# Fitting a minibinder to hydroxyisourate hydrolase

Our starting design is a 70-residue minibinder built around β-strands. As modelled, it has no well-defined resting place on its target, hydroxyisourate hydrolase from Rhodobacterales.

Target sequence: MESKTIRFSIHILDGTTGEHAGGVPVELHRVGAHGGREFLSHCVTDTGGRAAVELPACTRLDVVIQSGARFAGNAPAAVTTQAVTLHVALPDGARGVHLPTVIAPNCSSLCWLEAGT

Starting binder: GERFLVLFQKIGNKYLIKAFAEDGNLLIYELTSSIEYSRNFEYRDRTYRLTIIAKEKDGELDLYYLVQRQ

Nothing here is measured in a lab: every structure and every effect is computed. Each mutant is made from the best design so far, the current lead, and compared with it. Substitutions always belong to the binder, and target residues are marked as such.

## 1. L5I, K10R, L63F, R69L

Flag on L5I, K10R, L63F and R69L: a predicted loss of affinity. The first two lie in strand 1 and the others in strand 6. Neither this mutant nor its parent settles on the target, so there are no contacts to explain the loss. The starting design remains the current lead.

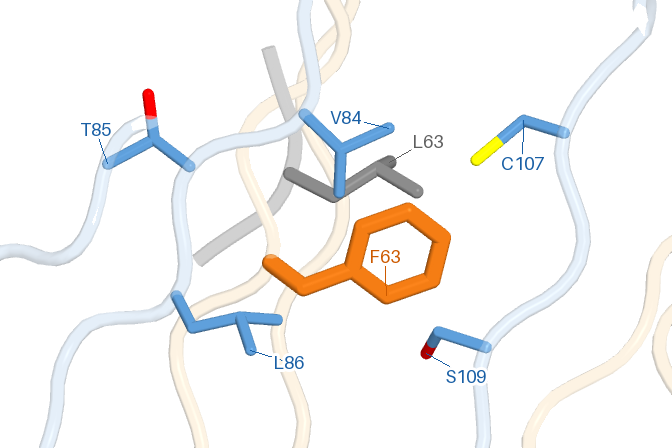
L63F near target V84, T85 and L86, with the old side chain gray, the new one orange and target residues blue. Only one of the repeated predictions is pictured each time, with dashes for its possible hydrogen bonds; the discussion ignores those that don't recur across predictions.

## 2. L61I, L63Y, Y65V, L66K

The predicted effect of L61I, L63Y, Y65V and L66K is that binding gets much stronger. A definite pose appears, with strand 6 lying along a target strand. The backbone of I61 hydrogen-bonds to target T80 and Q82, that of Y63 to target A83 and T85, and that of V65 to target T85 and H87.

Side chains fill in around this ladder: Y63 against target T81 and V84, V65 against target L86 and L113, and K66 against target H87. Isoleucine and valine branch at the β-carbon and favor extended backbones, which may help the pairing, though we cannot credit any one substitution. All four carry forward into the new lead.

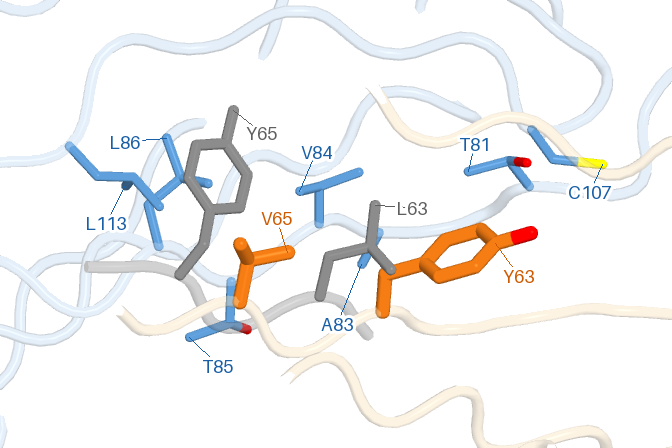
Y65V and L63Y with target T81, V84, L86 and L113.

## 3. L7P, Y63L, V67L, Q68E

Bearing L7P, Y63L, V67L and Q68E, the binder is predicted to hold the target less strongly. In strand 1, P7 still touches target L110. In strand 6, L63 keeps its backbone bonds and target V84 but loses target T81, while L67 keeps target L113 and A115 but loses the backbone bond to target G116. Position 68 trades a faint contact with target G116 for one with target R60.

Binder F8, D62 and Y64 also shed contacts. Proline in a strand is a natural suspect, but the blame cannot be divided, and we keep the lead.

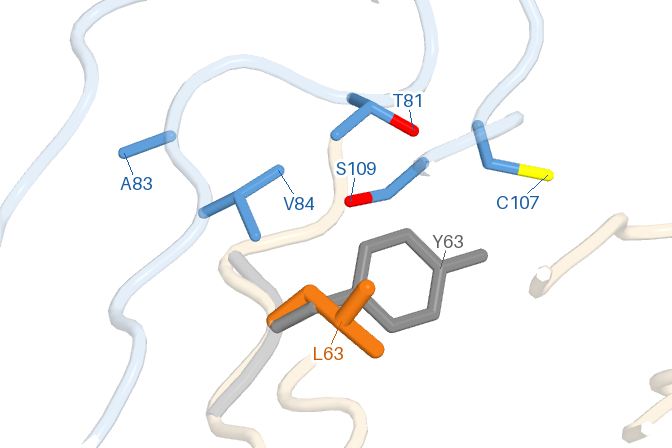
Y63L with target T81, A83 and V84.

## 4. L7E

So here is the L7E mutant: it is expected to bind worse. Glutamate touches target L110 just as leucine does, but a carboxylate is probably a poorer neighbor for that hydrocarbon side chain. Elsewhere, binder Y64 loses its hydrogen bond and packing with target D62. Leucine stays.

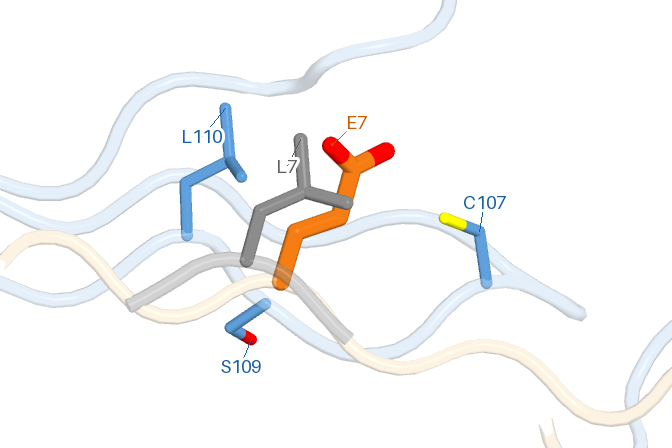
L7E with target C107, S109 and L110.

## 5. V65P

Flag on V65P: a large predicted loss of affinity. In the lead, V65 bonds through its backbone to target T85 and H87 and rests against target L86 and L113. With proline, the binder has no reliable placement at all. Proline lacks an amide hydrogen and restricts the backbone, so it plausibly breaks the strand pairing. We keep valine.

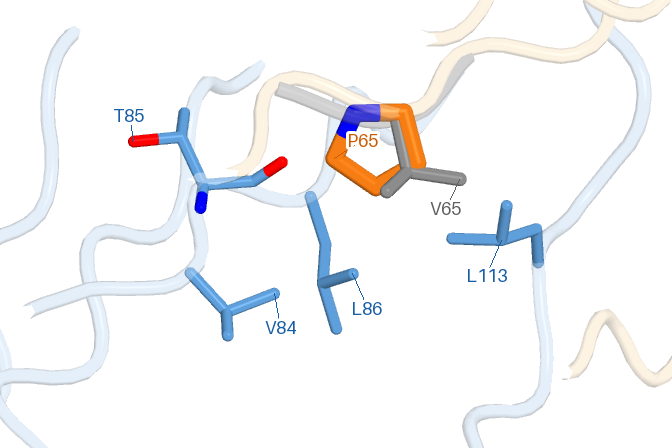
V65P laid onto the earlier pose, with target T85, L86 and L113.

## 6. I61L, Y63I

The expected effect of I61L with Y63I is that binding gets weaker. Strand 6 slides two residues along the target, a change of register. L61 leaves target T80 and Q82 to bond with target A83 and T85, the former partners of position 63, and touches target V84 and C107. I63 moves on to target T85 and H87, beside target L86.

Binder F8 loses target V84, and Y64 loses target D62. The strands still pair, but apparently in a less favorable alignment. Neither substitution is adopted.

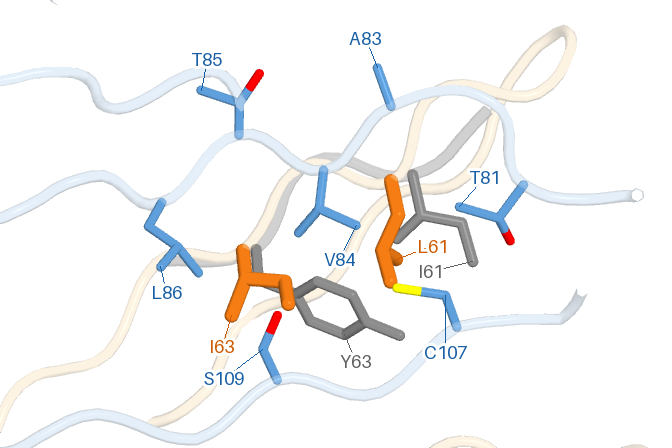
Y63I and I61L, the old binder laid onto the new pose, with target A83, V84, T85 and L86.

## 7. E2V

Bearing E2V, the binder is predicted to bind with about the same strength. This loop residue shifts its backbone hydrogen bond from target A115 to target E114. Binder G59 gains a backbone bond to target T80 and I61 reaches target V79, without a net benefit. Position 2 works through its backbone here, which may explain the tolerance. The lead is unchanged.

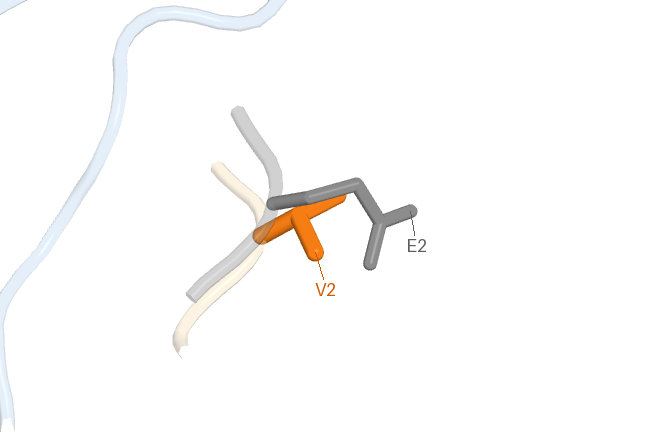
E2V, with no target residue close enough to draw.

## 8. Q9H, I61L, K66D, R69L

Here is how Q9H, I61L, K66D and R69L fare together: predicted binding is far worse. In the lead, Q9 touches target S108, I61 pairs with target T80 and Q82, K66 lies against target H87, and R69 engages target G116 and T117. The mutant has no dependable pose. With both binder strands altered, we cannot locate the cause, and we discard the set.

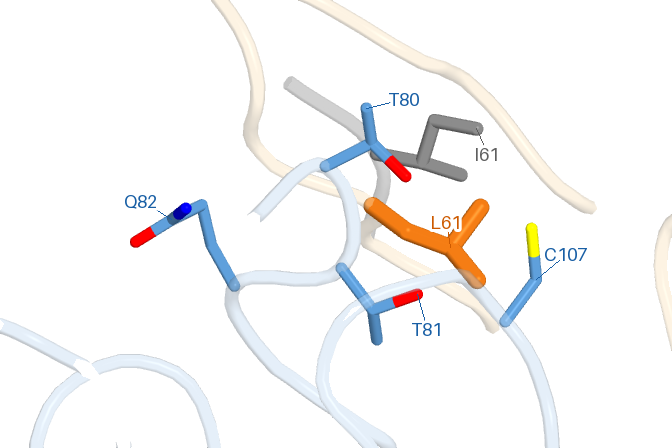
I61L laid onto the earlier pose, with target T80, T81 and Q82.

## 9. R3I, L5F, Q9N, V65H

Flag on R3I, L5F, Q9N and V65H: a steep predicted drop in affinity. Again the pose dissolves. Strand 1 gives up the contacts of R3 with target W112 and E114, L5 with target L110 and W112, and Q9 with target S108.

In strand 6, a larger, polar histidine may fit poorly where valine meets target L86 and L113, although this mutant does not isolate that effect. The lead stands.

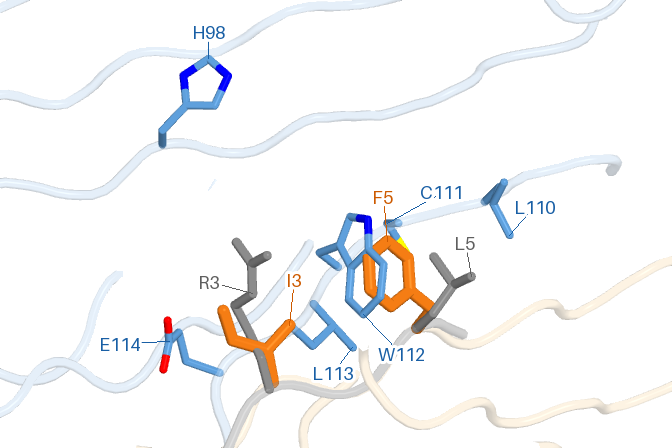
L5F and R3I laid onto the earlier pose, with target L110, W112 and E114.

## 10. L5T, Q9H

The predicted effect of L5T with Q9H is that binding gets weaker. Where leucine sits against target L110 and W112, the shorter, more polar threonine only grazes target C111, W112 and L113. Position 9 moves from target S108 to S109, where histidine makes a hydrogen bond.

Strand 6 is disturbed too: I61 loses its backbone bond to target T80, and G59 pairs with target Q82 and A83. The new bonds seem not to repay what is lost, so neither change is kept.

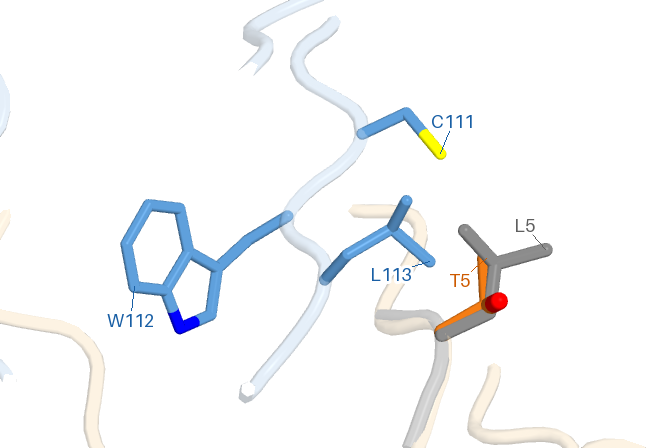
L5T, the old binder laid onto the new pose, with target C111, W112 and L113.

## 11. L5I

Bearing only L5I, the binder is predicted to bind far less strongly. Leucine's packing against target L110 and W112 gives way to glancing contacts with these residues and target C111. The two side chains are isomers, so shape is the probable issue. Isoleucine, like threonine, branches next to the backbone, whereas leucine carries its bulk farther out, where it may reach the target better. We retain L5.

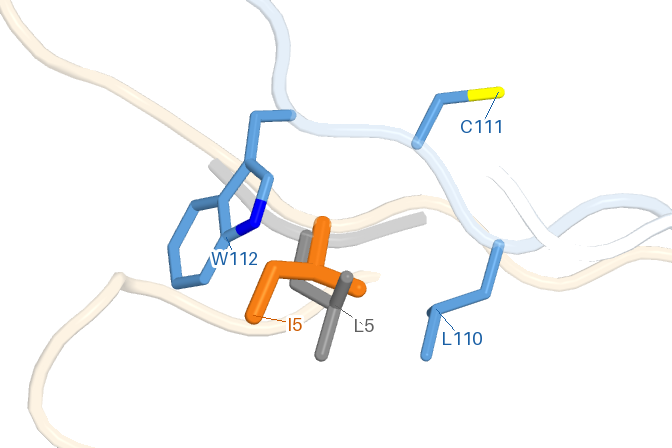
L5I with target L110, C111 and W112.

## 12. E60L

So here is the E60L mutant: it is expected to bind better. At the start of strand 6, glutamate touches target Q82, while leucine touches both target Q82 and T80. Binder D62 also gains a hydrogen bond to target Q82. Even polar residues offer carbon surface, and leucine may cover it without the cost of stripping water from a charge. This mutant becomes the current lead.

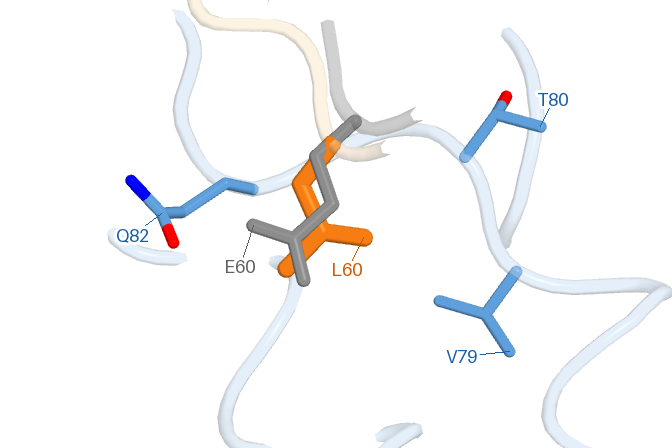
E60L with target V79, T80 and Q82.

## 13. I61L, V65P

Flag on I61L with V65P: a large predicted loss of affinity. In the new lead, I61 pairs with target T80 and Q82, and V65 pairs with target T85 and H87 while touching target L86 and L110. The mutant finds no settled position. V65P alone does this in mutant 5, so we learn little about I61L. Both are dropped.

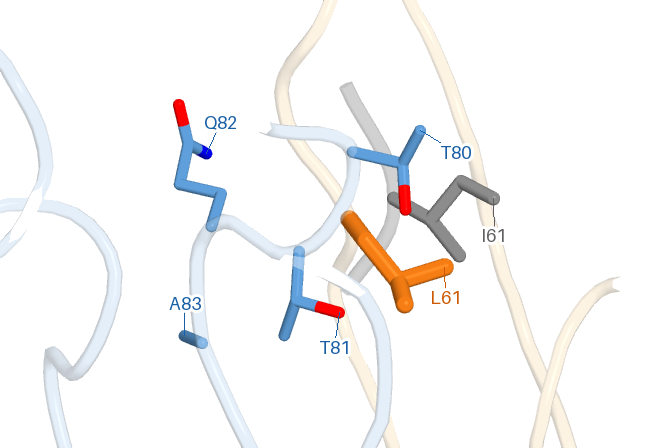
I61L laid onto the earlier pose, with target T80, T81 and Q82.

## 14. E2K, F4S, V6A, L7T

The expected effect of E2K, F4S, V6A and L7T is that binding gets much weaker. The pose shifts as strand 1 slides. The backbone bond of position 6 moves from target L110 to W112, that of F8 from target S108 to L110, and the side chain at position 7 from target S109 to C111.

K2 now lies against target H98 and L113, while S4, like F4, only brushes the target. Binder L60 loses target T80. Stripping three hydrophobic side chains from one strand may loosen both fold and interface. We stay with the lead.

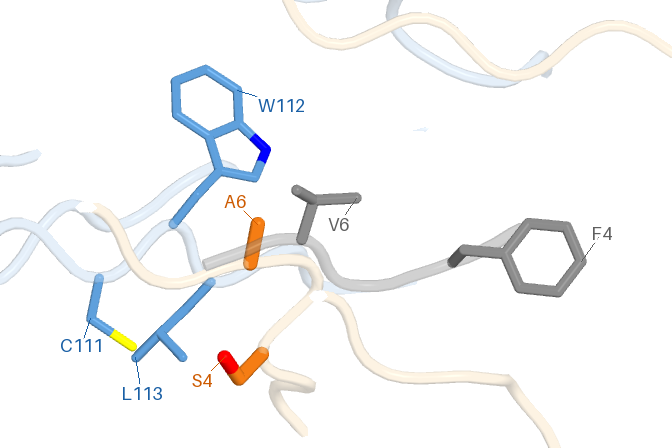
V6A and F4S, the old binder laid onto the new pose, with target C111, W112 and L113.

## 15. Y63I, Q68L

Bearing Y63I and Q68L, the binder is predicted to bind more strongly. I63 keeps the backbone bonds to target A83 and T85, and its side chain trades target T81 and V84 for C107. L68 replaces a hydrogen bond to target R60 with packing, perhaps along the arginine's hydrocarbon stem.

Binder E56 and I61 gain contact with target V79, and G59 bonds to target T80. F8 loses target V84 and Y64 its hydrogen bond to target D62, so those contacts appear dispensable. Y63I also occurs in mutant 6, but here, with I61 present, the register holds. Both substitutions enter the current lead, with the credit undivided.

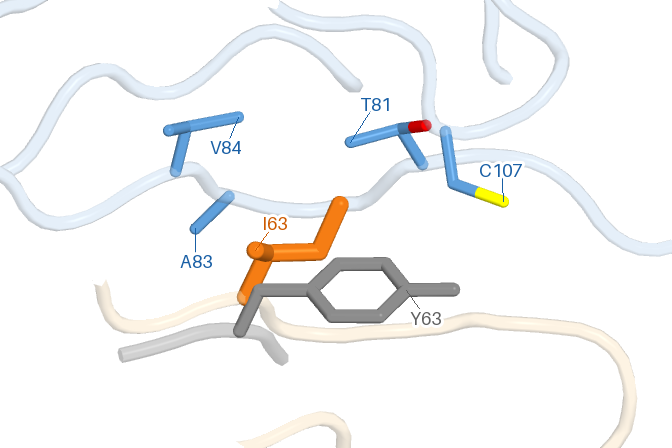
Y63I with target T81, A83, V84 and C107.

## 16. V65P

Here is V65P in this new background: predicted binding is far worse. A pose survives, and proline touches target L113, but the backbone bonds to target T85 and H87 and the contact with target L86 are gone. The strand slips, taking G59 to target Q82 and A83, and I61 to target A83. This again fits proline interrupting the pairing, and valine stays.

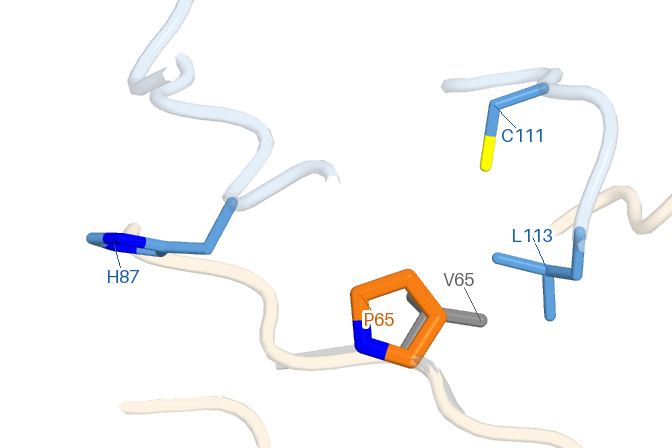
V65P, the old binder laid onto the new pose, with target H87, C111 and L113.

## 17. K18I, I61L

Flag on K18I with I61L: a large predicted loss of affinity. Position 18, in strand 2, makes no lasting target contact before or after. I61 nestles against target V79, T81 and C107, but L61 moves to target V84 and C107 and pairs with target A83 and T85. Binder E56 and L60 lose target V79 and Q82, respectively.

This repeats the slip of mutant 6, suggesting that isoleucine helps set the register, although K18I could act through the fold. Neither change is kept.

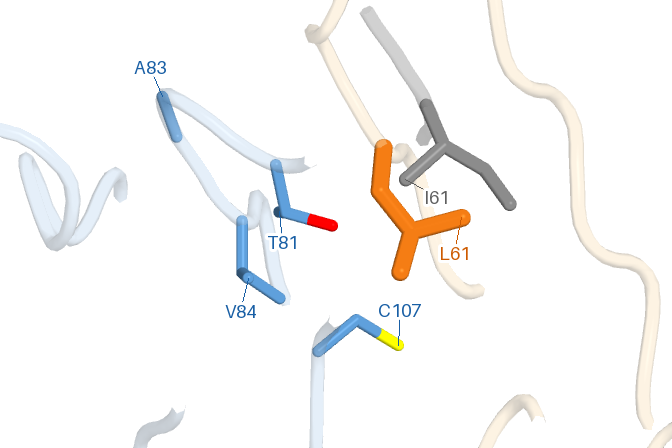
I61L, the old binder laid onto the new pose, with target T81, A83, V84 and C107.

## What this target wants from a binder

The best design is mutant 15, which differs from the start by E60L, L61I, L63I, Y65V, L66K and Q68L. It has a confidently modelled interface and is predicted to bind far better than the starting design.

Final binder: GERFLVLFQKIGNKYLIKAFAEDGNLLIYELTSSIEYSRNFEYRDRTYRLTIIAKEKDGLIDIYVKVLRQ

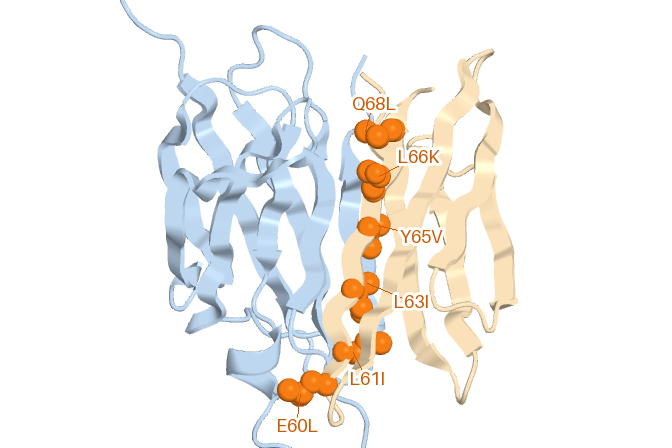
The whole final complex, target pale blue and binder pale orange, with side chains that differ from the start as orange spheres.

The predictions favor two binder strands pairing with the target's backbone: strand 6 along target T80 to H87, and strand 1 along target S109 to L113.

On strand 6, they favor β-branched hydrophobic side chains: I61 against target V79, T81 and C107, I63 against target C107, and V65 against target L86 and L113. Tyrosine also serves at 63. Leucine is preferred to glutamate at 60, beside target Q82. L68 against target R60 and K66 against target H87 accompany gains, though neither is tested alone.

On strand 1, the predictions favor leucine at 5, against target L110 and W112, and at 7, against target L110. Loop position 2 tolerates either glutamate or valine.

They disfavor proline at 65, β-branching at 5, negative charge at 7, and changes that slide strand 6 out of register. Leucine at 61 is also suspect: every mutant that reintroduces it fares worse, though always alongside other substitutions.